The surface this nanobody covers is a patch formed by two helices and the loops that follow them. It mixes small, fairly nonpolar side chains with exposed backbone, and arginines and glutamines lie around its edge. The target is a two-component system response regulator from Burkholderiales, possibly just one domain of the protein.

Target sequence: MRTLFVEDNAELREQIGELLAEEGLAVVDCDCAEDALRLYTTQRFDLVITDVSLPQMSGIDLARAILRAQPGAWVVFLSGYALGENLSSFGPHVRALLKPFELEQLQALVEAVRASCSLRA

Starting nanobody: QVQLVESGGGLVQAEGSLRLSCLVSGDVSSSDLMGWYRQAPGKQREFVARIFGDGGKDYADSVRGRFTISKDNSKKTLYLQMGSLQPEDTAVYYCRLFYYDDYWGQGTQVTVSS

This is the structural model for those sequences.
């Protein structure tokens, strides 16, 4: 599964990126939403994982742009605080993880995406 | 600014073929996501095909195997080759360019007679 991972904090990007790779994801990471959007239009991704708090363009703004292009896209928000918005209003495959999160929560999300991609393959 | 101009629509008999073109004017990147959408009378606009900056392609199930999307970056032109056309393919076809801004053409009519 090809995964776009967006995190502006270099240490977290490295640490979480390694966790994602250990779960068998093919990770392409970047440090801002603008570069992420360019990557998203250039290549097909099965999953987008984005921090909410990003410089300039937020992870929420990124998700809205992606979902405008592909309403069924898998998008997972990583947040240091509980999101006040109803995630189902973004799309059917929008989820969130509150940092710090349990490894089991990440694994469950990855498995849900895998199940979805296997049905479409 | 970016403008999209579709051409190549028309009247064709069932089982016939048409090739749509979308000329893009303005500053665009080969990395932009481009696609075709269609709207039949009384229906909502629906996705037909898209092409990513790297040449990857997605098709709606209803057109897979019959339609081919392609682009020529040197000519700034998006194409839709439509084969084995059926009356249910009758619609206005729209070109879309998506990146930071979302651009649509004015549409070209395709009519497939039985």
């Amino acid at each position: 599964m090809r995964t776009l991972f967006v995190e502006d904090n270099a240490e977290l990007r490295e640490q979480i990126g390694e966790l994602l790779a250990e779960e068998g994801l093919a990770v392409v990471d970047c440090d801002c939403a603008e570069d992420a959007l360019r990557l998203y239009t250039t290549q097909r991704f099965d999953l987008v994982i984005t921090d909410v708090s990003l410089p300039q363009m937020s992870g929420i703004d990124l998700a809205r742009a992606i979902l405008r292009a592909q309403p069924g896209a898998w998008v997972v928000f990583l947040s240091g605080y509980a999101l006040g918005e109803n995630l189902s209003s973004f799309g059917p495959h929008v989820r969130a993880l509150l940092k710090p999160f349990e490894l089991e929560q990440l694994q469950a999300l990855v498995e849900a995406v895998r199940a979805s991609c296997s049905l479409r393959a | 600014q970016v403008q999209l101009v579709e051409s190549g629509g028309g009247l064709v008999q069932a089982e016939g073929s048409l090739r749509l073109s979308c000329l893009v004017s303005g500053d665009v990147s080969s990395s932009d996501l481009m696609g075709w959408y269609r709207q039949a009378p009384g229906k909502q606009r629906e996705f037909v095909a898209r092409i990513f900056g790297d040449g990857g392609k997605d098709y709606a199930d209803s057109v897979r195997g019959r339609f081919t999307i392609s682009k020529d970056n040197s000519k700034k032109t998006l194409y839709l080759q439509m084969g084995s056309l059926q009356p249910e393919d009758t619609a206005v076809y729209y070109c879309r360019l998506f990146y930071y801004d979302d651009y649509w053409g004015q549409g070209t009519q395709v009519t497939v007679s039985s």

All structures and outcomes here come from computation, and none from experiment. Residues are numbered sequentially along each chain, without an antibody numbering scheme. Each candidate is an edit of the best design so far, called the template, and is compared with it.

In the starting model, the binder's CDR1 lies by the target's Arg38 and Thr41. CDR2 follows the target from Thr41 to Arg44 and also reaches Gln70, while CDR3 spans both helices, from Leu37 to Ala69.

We begin in CDR3 with Tyr99 to Lys, replacing a ring that rests against the target's Leu37 and Arg38. Computationally, this candidate binds about as well as the template, which stays in place. The lysine finds no lasting contact, but the binder's Tyr100 now meets the target's Leu37 and Met57, and its Asp54 meets Gln43. The ring at 99 seems dispensable, perhaps because its neighbour can cover Leu37.

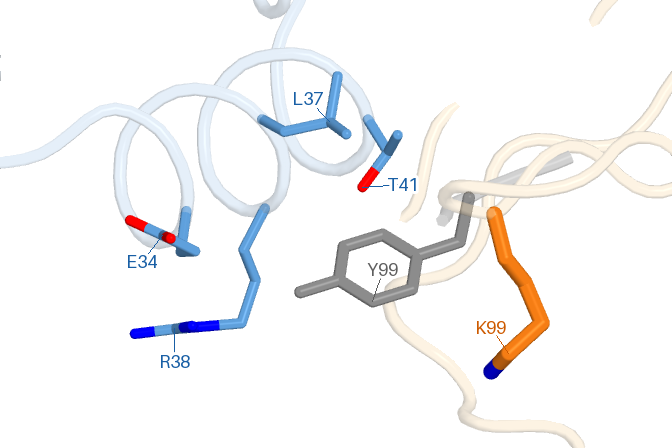
Tyr99 to Lys, with the old side chain in gray, the new one in orange, and the target's Glu34, Leu37, Arg38 and Thr41 in blue. The close-ups each come from a single predicted structure, whose polar contacts are dashed; a bond that most other predictions lack is treated as absent in the text.

Phe52 to Ser changes a CDR2 residue that lies against the target's Gln43 and Arg44. The candidate is a far weaker predicted hit than the template, and the model cannot place it reliably, so there are no new contacts to read. Glutamine and arginine have hydrocarbon stems and flat ends on which a ring can rest, and serine is probably too small to cover them.

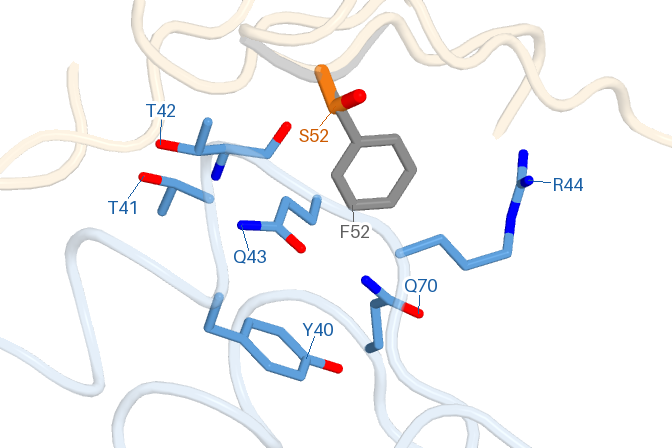
Phe52 to Ser, overlaid on the template's pose, with target residues Tyr40 to Arg44 and Gln70.

Phe98 to Ile edits the CDR3 side chain that sits on the target's Thr41, Ala65 and Ala69. Bearing this substitution, the binder is predicted to bind much less strongly, and its position becomes uncertain. Those small target residues leave room for a large partner. Isoleucine is hydrophobic too, but likely lacks the reach to bridge the helices.

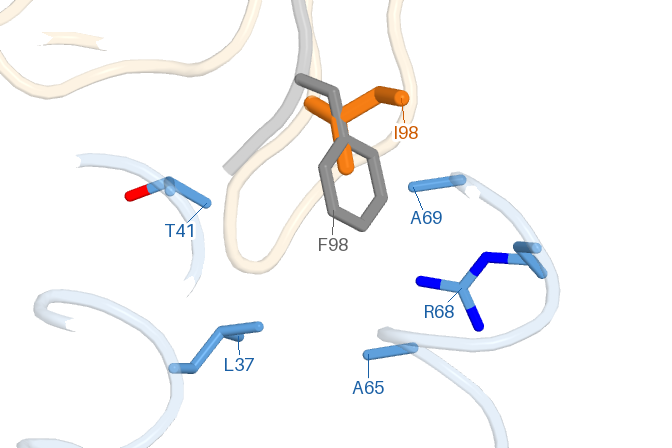
Phe98 to Ile beside the target's Leu37, Thr41, Ala65, Arg68 and Ala69.

Next comes Asp54 to Ile in CDR2. The aspartate leans on the target's Thr42, and their backbones share a hydrogen bond. In the calculation, this candidate compares very unfavorably with the template and has no dependable binding mode. Isoleucine has the same backbone atoms, but a side chain influences the shape its backbone takes, and aspartate is especially comfortable in tight turns.

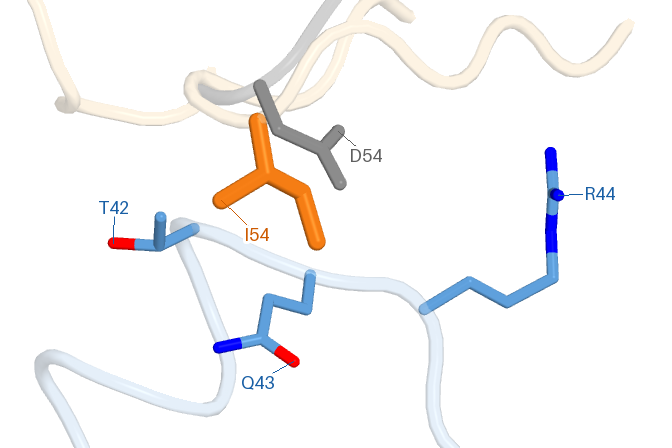
Asp54 to Ile, overlaid on the template's pose, near the target's Thr42, Gln43 and Arg44.

Asp54 to Ser puts a small polar residue at the same contact with Thr42. The predicted hit is far weaker than the template, again with no trustworthy placement. Bulk and greasiness therefore cannot be the whole explanation at this position, since serine has neither.

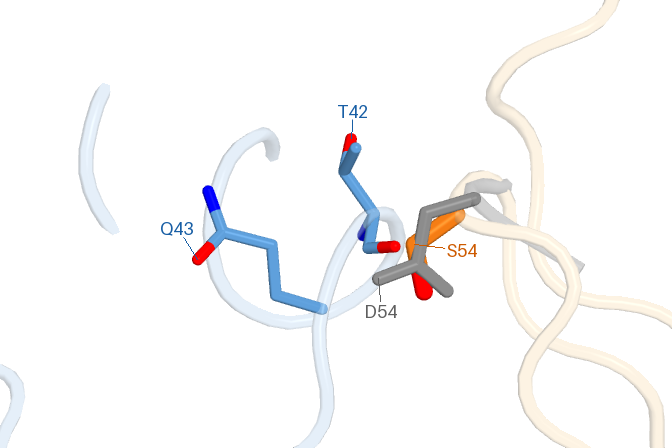
Asp54 to Ser, overlaid on the template's pose, near the target's Thr42 and Gln43.

Asp54 to Thr offers Thr42 a polar neighbour closer to aspartate in size. With this substitution, modelled binding is much weaker and the arrangement of the complex is unresolved. A hydroxyl apparently cannot stand in for the carboxylate, whose charge may suit a patch flanked by the target's Arg38 and Arg44.

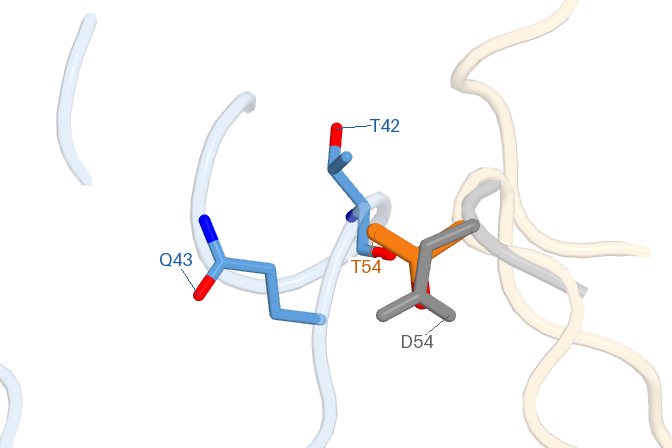
Asp54 to Thr, overlaid on the template's pose, with the target's Thr42 and Gln43.

Arg50 to Gly removes the CDR2 side chain that reaches the target's Gln70. Computationally, the candidate falls far below the template, and no convincing complex emerges. The edit probably leaves a gap beside Gln70, and glycine may also loosen the strand leading into the loop.

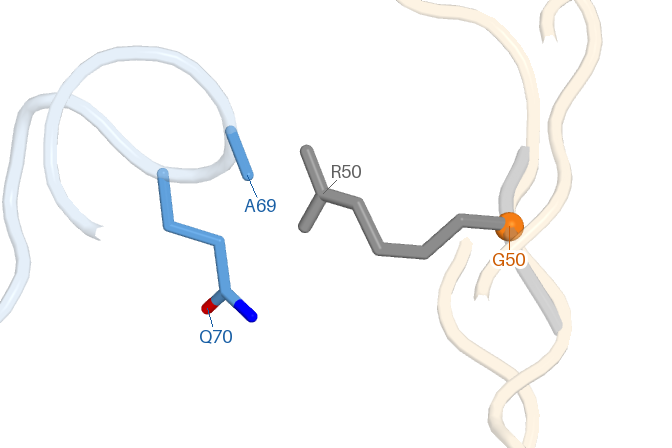
Arg50 to Gly, overlaid on the template's pose, by the target's Ala69 and Gln70.

Gly53 to Leu adds a side chain where the binder's backbone hydrogen-bonds to the backbone of the target's Thr41 and Thr42. This is a far weaker predicted hit, with no well-defined position on the target. Backbone pairing needs the chains to come very close. Leucine plausibly holds them apart, or resists a bend that glycine makes easily.

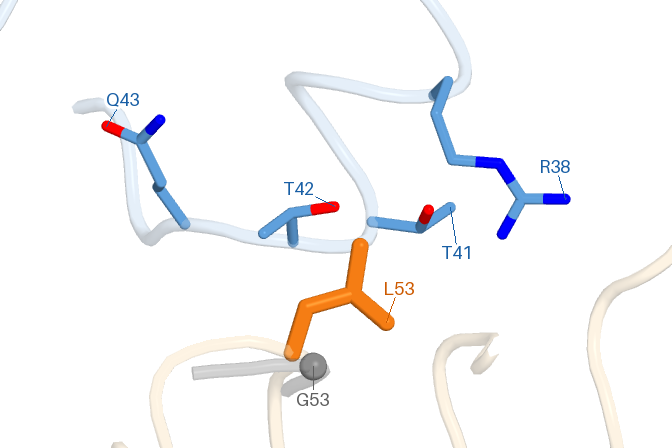
Gly53 to Leu, overlaid on the template's pose, with the target's Arg38, Thr41, Thr42 and Gln43.

Arg96 to Asp reverses a charge at the base of CDR3, where the arginine only grazes the target's Arg68 and Ala69. So edited, the binder is expected to bind much less strongly, and the model gives no reliable docking. An acid near Arg68 looks attractive on paper, and the sparse original contacts do not explain the result. The arginine may help support the binder's own loops.

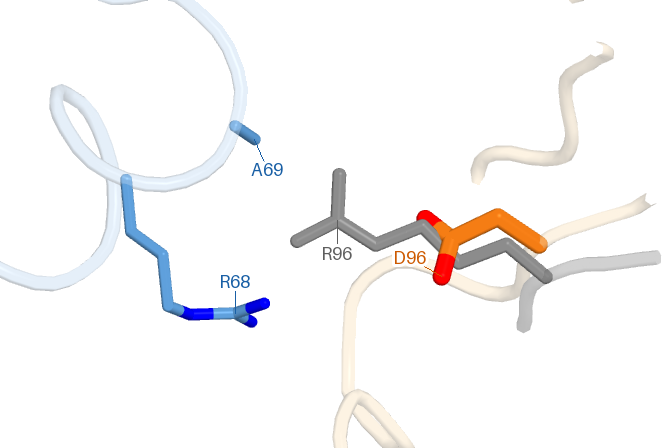
Arg96 to Asp near the target's Arg68 and Ala69.

Asp54 to Phe returns to the residue that pairs with the target's Thr42, this time with an aromatic ring. The computed comparison with the template is strongly unfavorable, and the binder's placement is unclear. Extra surface evidently does not make up for losing aspartate, as we would expect if its charge or turn geometry is what counts.

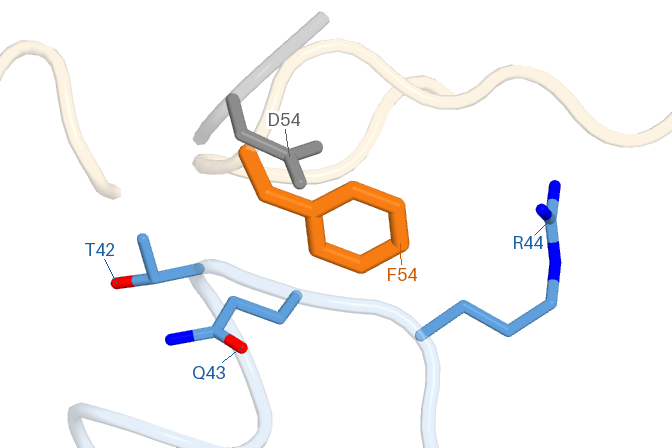
Asp54 to Phe, overlaid on the template's pose, beside the target's Thr42, Gln43 and Arg44.

Phe52 to Leu keeps a hydrophobic side chain in place of the ring on the target's Gln43 and Arg44. The candidate is a much weaker predicted hit and lacks a credible bound structure. Taken with the serine result, this suggests that the site needs the breadth and flatness of a ring as well as nonpolar character.

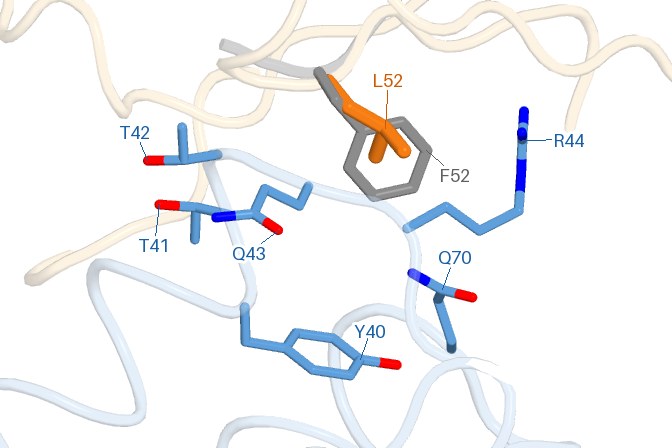
Phe52 to Leu, overlaid on the template's pose, with target residues Tyr40 to Arg44 and Gln70.

Ser31 to Asp takes us to CDR1, where the serine's backbone hydrogen-bonds to the target's Thr41. Bearing this substitution, the binder is predicted to bind more strongly, and it becomes the template. Asp31 keeps that bond, adds a backbone hydrogen bond to Arg38, and nestles against Arg38 and Thr42. Farther away, the backbone of the binder's Tyr100 gains a hydrogen bond to the target's Arg68. A negative charge likely suits the neighbourhood of Arg38, although Asp31 forms no salt bridge in the model.

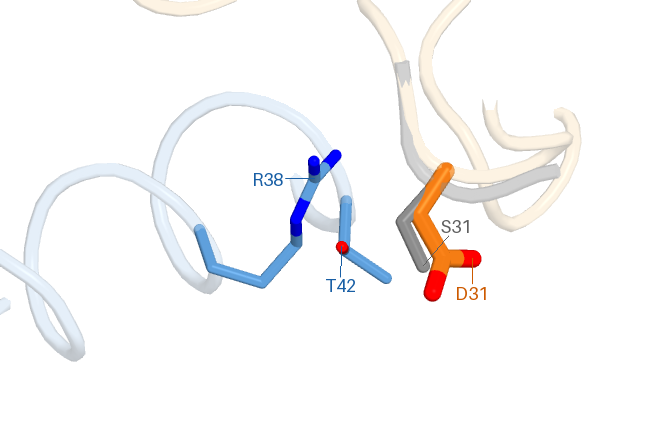
Ser31 to Asp next to the target's Arg38 and Thr42.

Asp31 to Leu swaps that new contact with Arg38, Thr41 and Thr42 for a nonpolar residue of similar size. Computationally, the candidate binds far less favorably than the template. Leu31 makes no persistent contact, the binder's Asp32 loses its salt bridge with Arg38, and Tyr99 leaves Leu37. The binder's Arg50 also trades a hydrogen bond to Gln70 for one to the backbone of Ala69. Such scattered changes suggest that the whole binder shifts when position 31 is no longer small and polar.

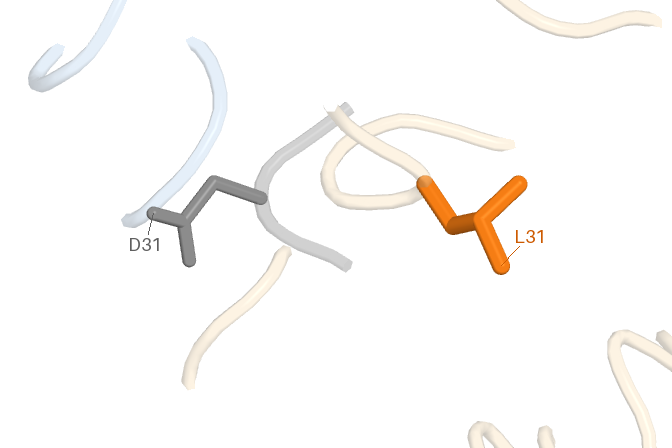
Asp31 to Leu, with the template overlaid on the candidate's pose and no target residue near enough to be drawn.

Tyr99 to Asn revisits the ring on the target's Leu37 and Arg38, now with Asp31 present. The candidate is a stronger predicted hit and takes over as the template, carrying both edits. Asn99 only brushes Leu37, and Asp31 gives up its backbone hydrogen bond to Arg38, so the contacts do not account for the gain. As with lysine, the ring proves unnecessary in the model, and a compact neutral residue may simply let the loop settle better.

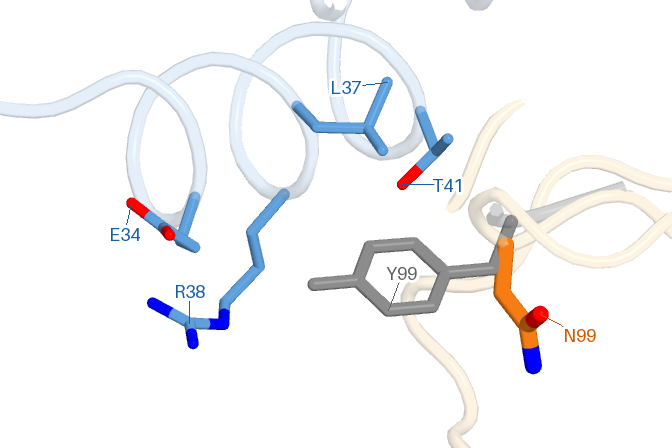
Tyr99 to Asn with the target's Glu34, Leu37, Arg38 and Thr41.

Gly56 to Leu alters a CDR2 residue in only glancing contact with the target's Arg44. With this substitution, predicted binding is much weaker and no reliable complex is found. So slight a contact is unlikely to be the cause. Glycine may instead permit a turn that positions the neighbouring residues for the target.

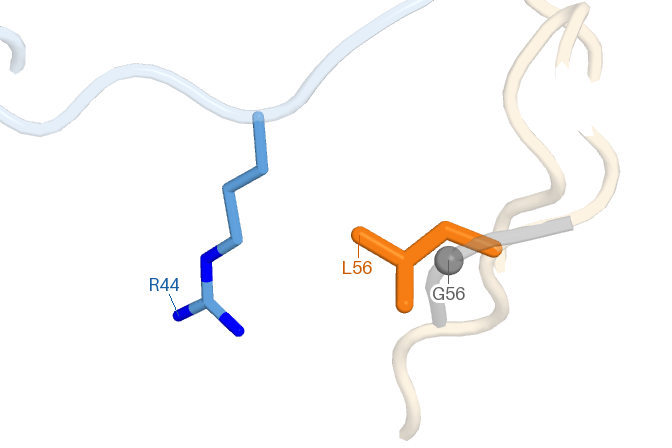
Gly56 to Leu near the target's Arg44.

Asp54 to Tyr places a ring with a hydroxyl at the backbone pairing with the target's Thr42. In the calculation, the candidate fares far worse than the template and has no settled orientation. Small, branched and aromatic replacements have now all given the same result, which points to something particular to aspartate, though they cannot separate charge from loop shape.

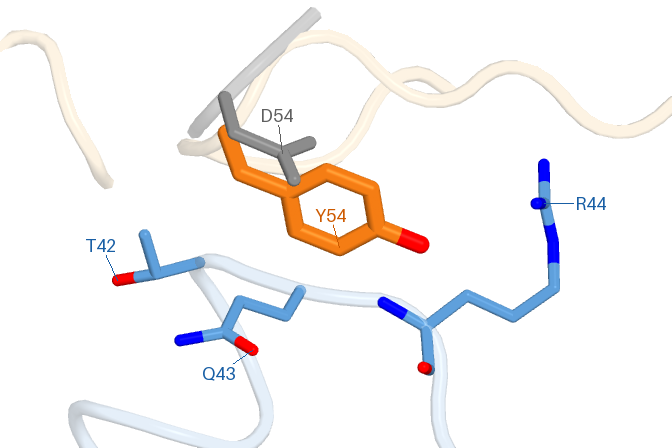
Asp54 to Tyr, overlaid on the template's pose, by the target's Thr42, Gln43 and Arg44.

Phe98 to Ile is now made on the template carrying Asp31 and Asn99, where the ring still covers the target's Thr41, Ala65 and Ala69. It is a weaker predicted hit than the template. This time contacts can be read, and of those partners Ile98 keeps only Ala69. The binder's Tyr100 leaves Met57 and Ala65 and picks up Glu34, Arg50 loses its hydrogen bond to Gln70, and Asp102 gains a salt bridge with the target's Arg68. The new contacts apparently cannot repay the lost coverage between the helices.

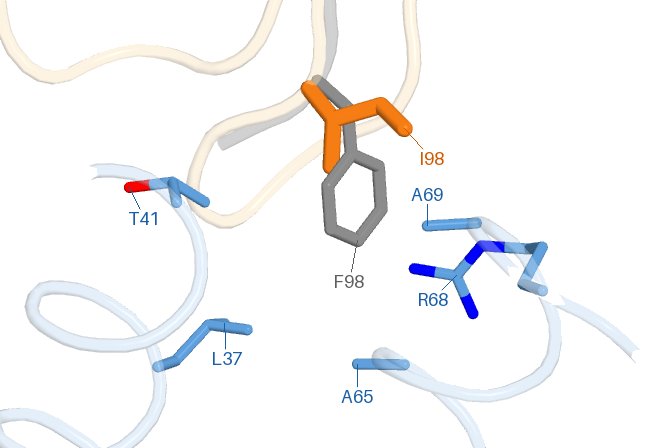
Phe98 to Ile in the updated template, with the target's Leu37, Thr41, Ala65, Arg68 and Ala69.

Arg50 to Leu replaces a side chain that, in this template, both touches and hydrogen-bonds to the target's Gln70. Bearing the substitution, the binder is predicted to bind far less strongly and cannot be placed with any assurance. Leucine supplies bulk that glycine lacks, yet neither serves, so arginine's length and polar tip probably matter.

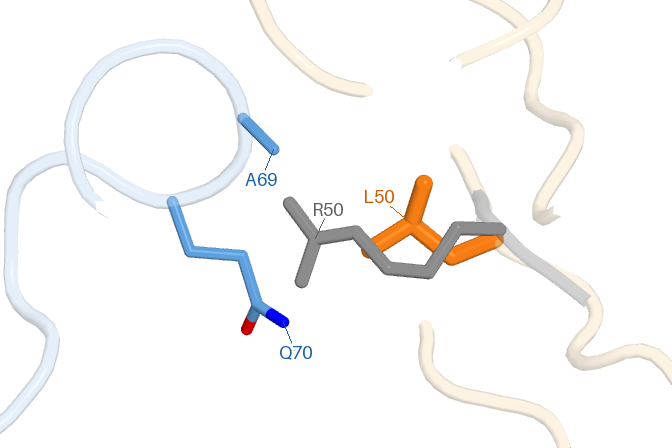
Arg50 to Leu, overlaid on the template's pose, beside the target's Ala69 and Gln70.

The best design overall carries Ser31 to Asp and Tyr99 to Asn. It is predicted to bind far better than the starting nanobody, though confidence in its modelled interface is only moderate.

Final sequence: QVQLVESGGGLVQAEGSLRLSCLVSGDVSSDDLMGWYRQAPGKQREFVARIFGDGGKDYADSVRGRFTISKDNSKKTLYLQMGSLQPEDTAVYYCRLFNYDDYWGQGTQVTVSS

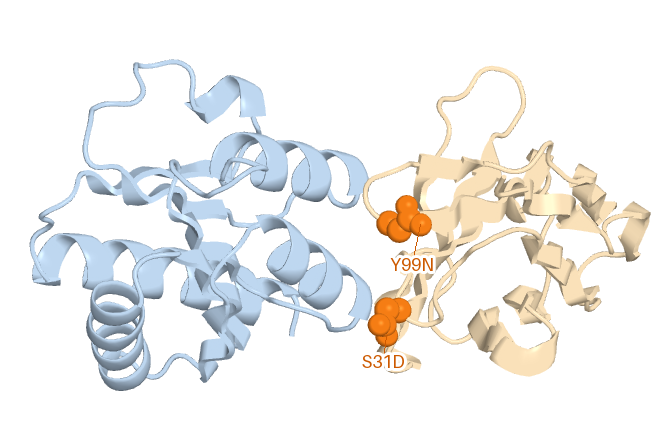
The whole final complex, with the target in pale blue, the binder in pale orange, and the side chains changed by Ser31 to Asp and Tyr99 to Asn as orange spheres.

For this target, the predictions favor a binder whose CDR2 closely follows the stretch from Thr41 to Arg44. That means glycine at 53 and aspartate at 54 for backbone pairing, a flat ring at 52 over Gln43 and Arg44, and glycine kept at 56. Arginine is preferred at 50, reaching Gln70, and at 96, which in the final model hydrogen-bonds to the backbone of Arg68. Phe98 bridges Thr41, Ala65 and Ala69. The binder's Leu33 on Thr41, Lys57 and Asp58 at Arg44, and Tyr100 across Leu37, Met57 and Ala65 also contribute contacts, but no edit tests them.

Around that core, the predictions favor aspartate at 31, near the target's Arg38 and Thr41, and a compact polar residue such as asparagine at 99. They argue against trading the rings at 52 and 98 for smaller side chains, replacing Asp54, reversing the charge at 96, or putting leucine at 31, 50, 53 or 56.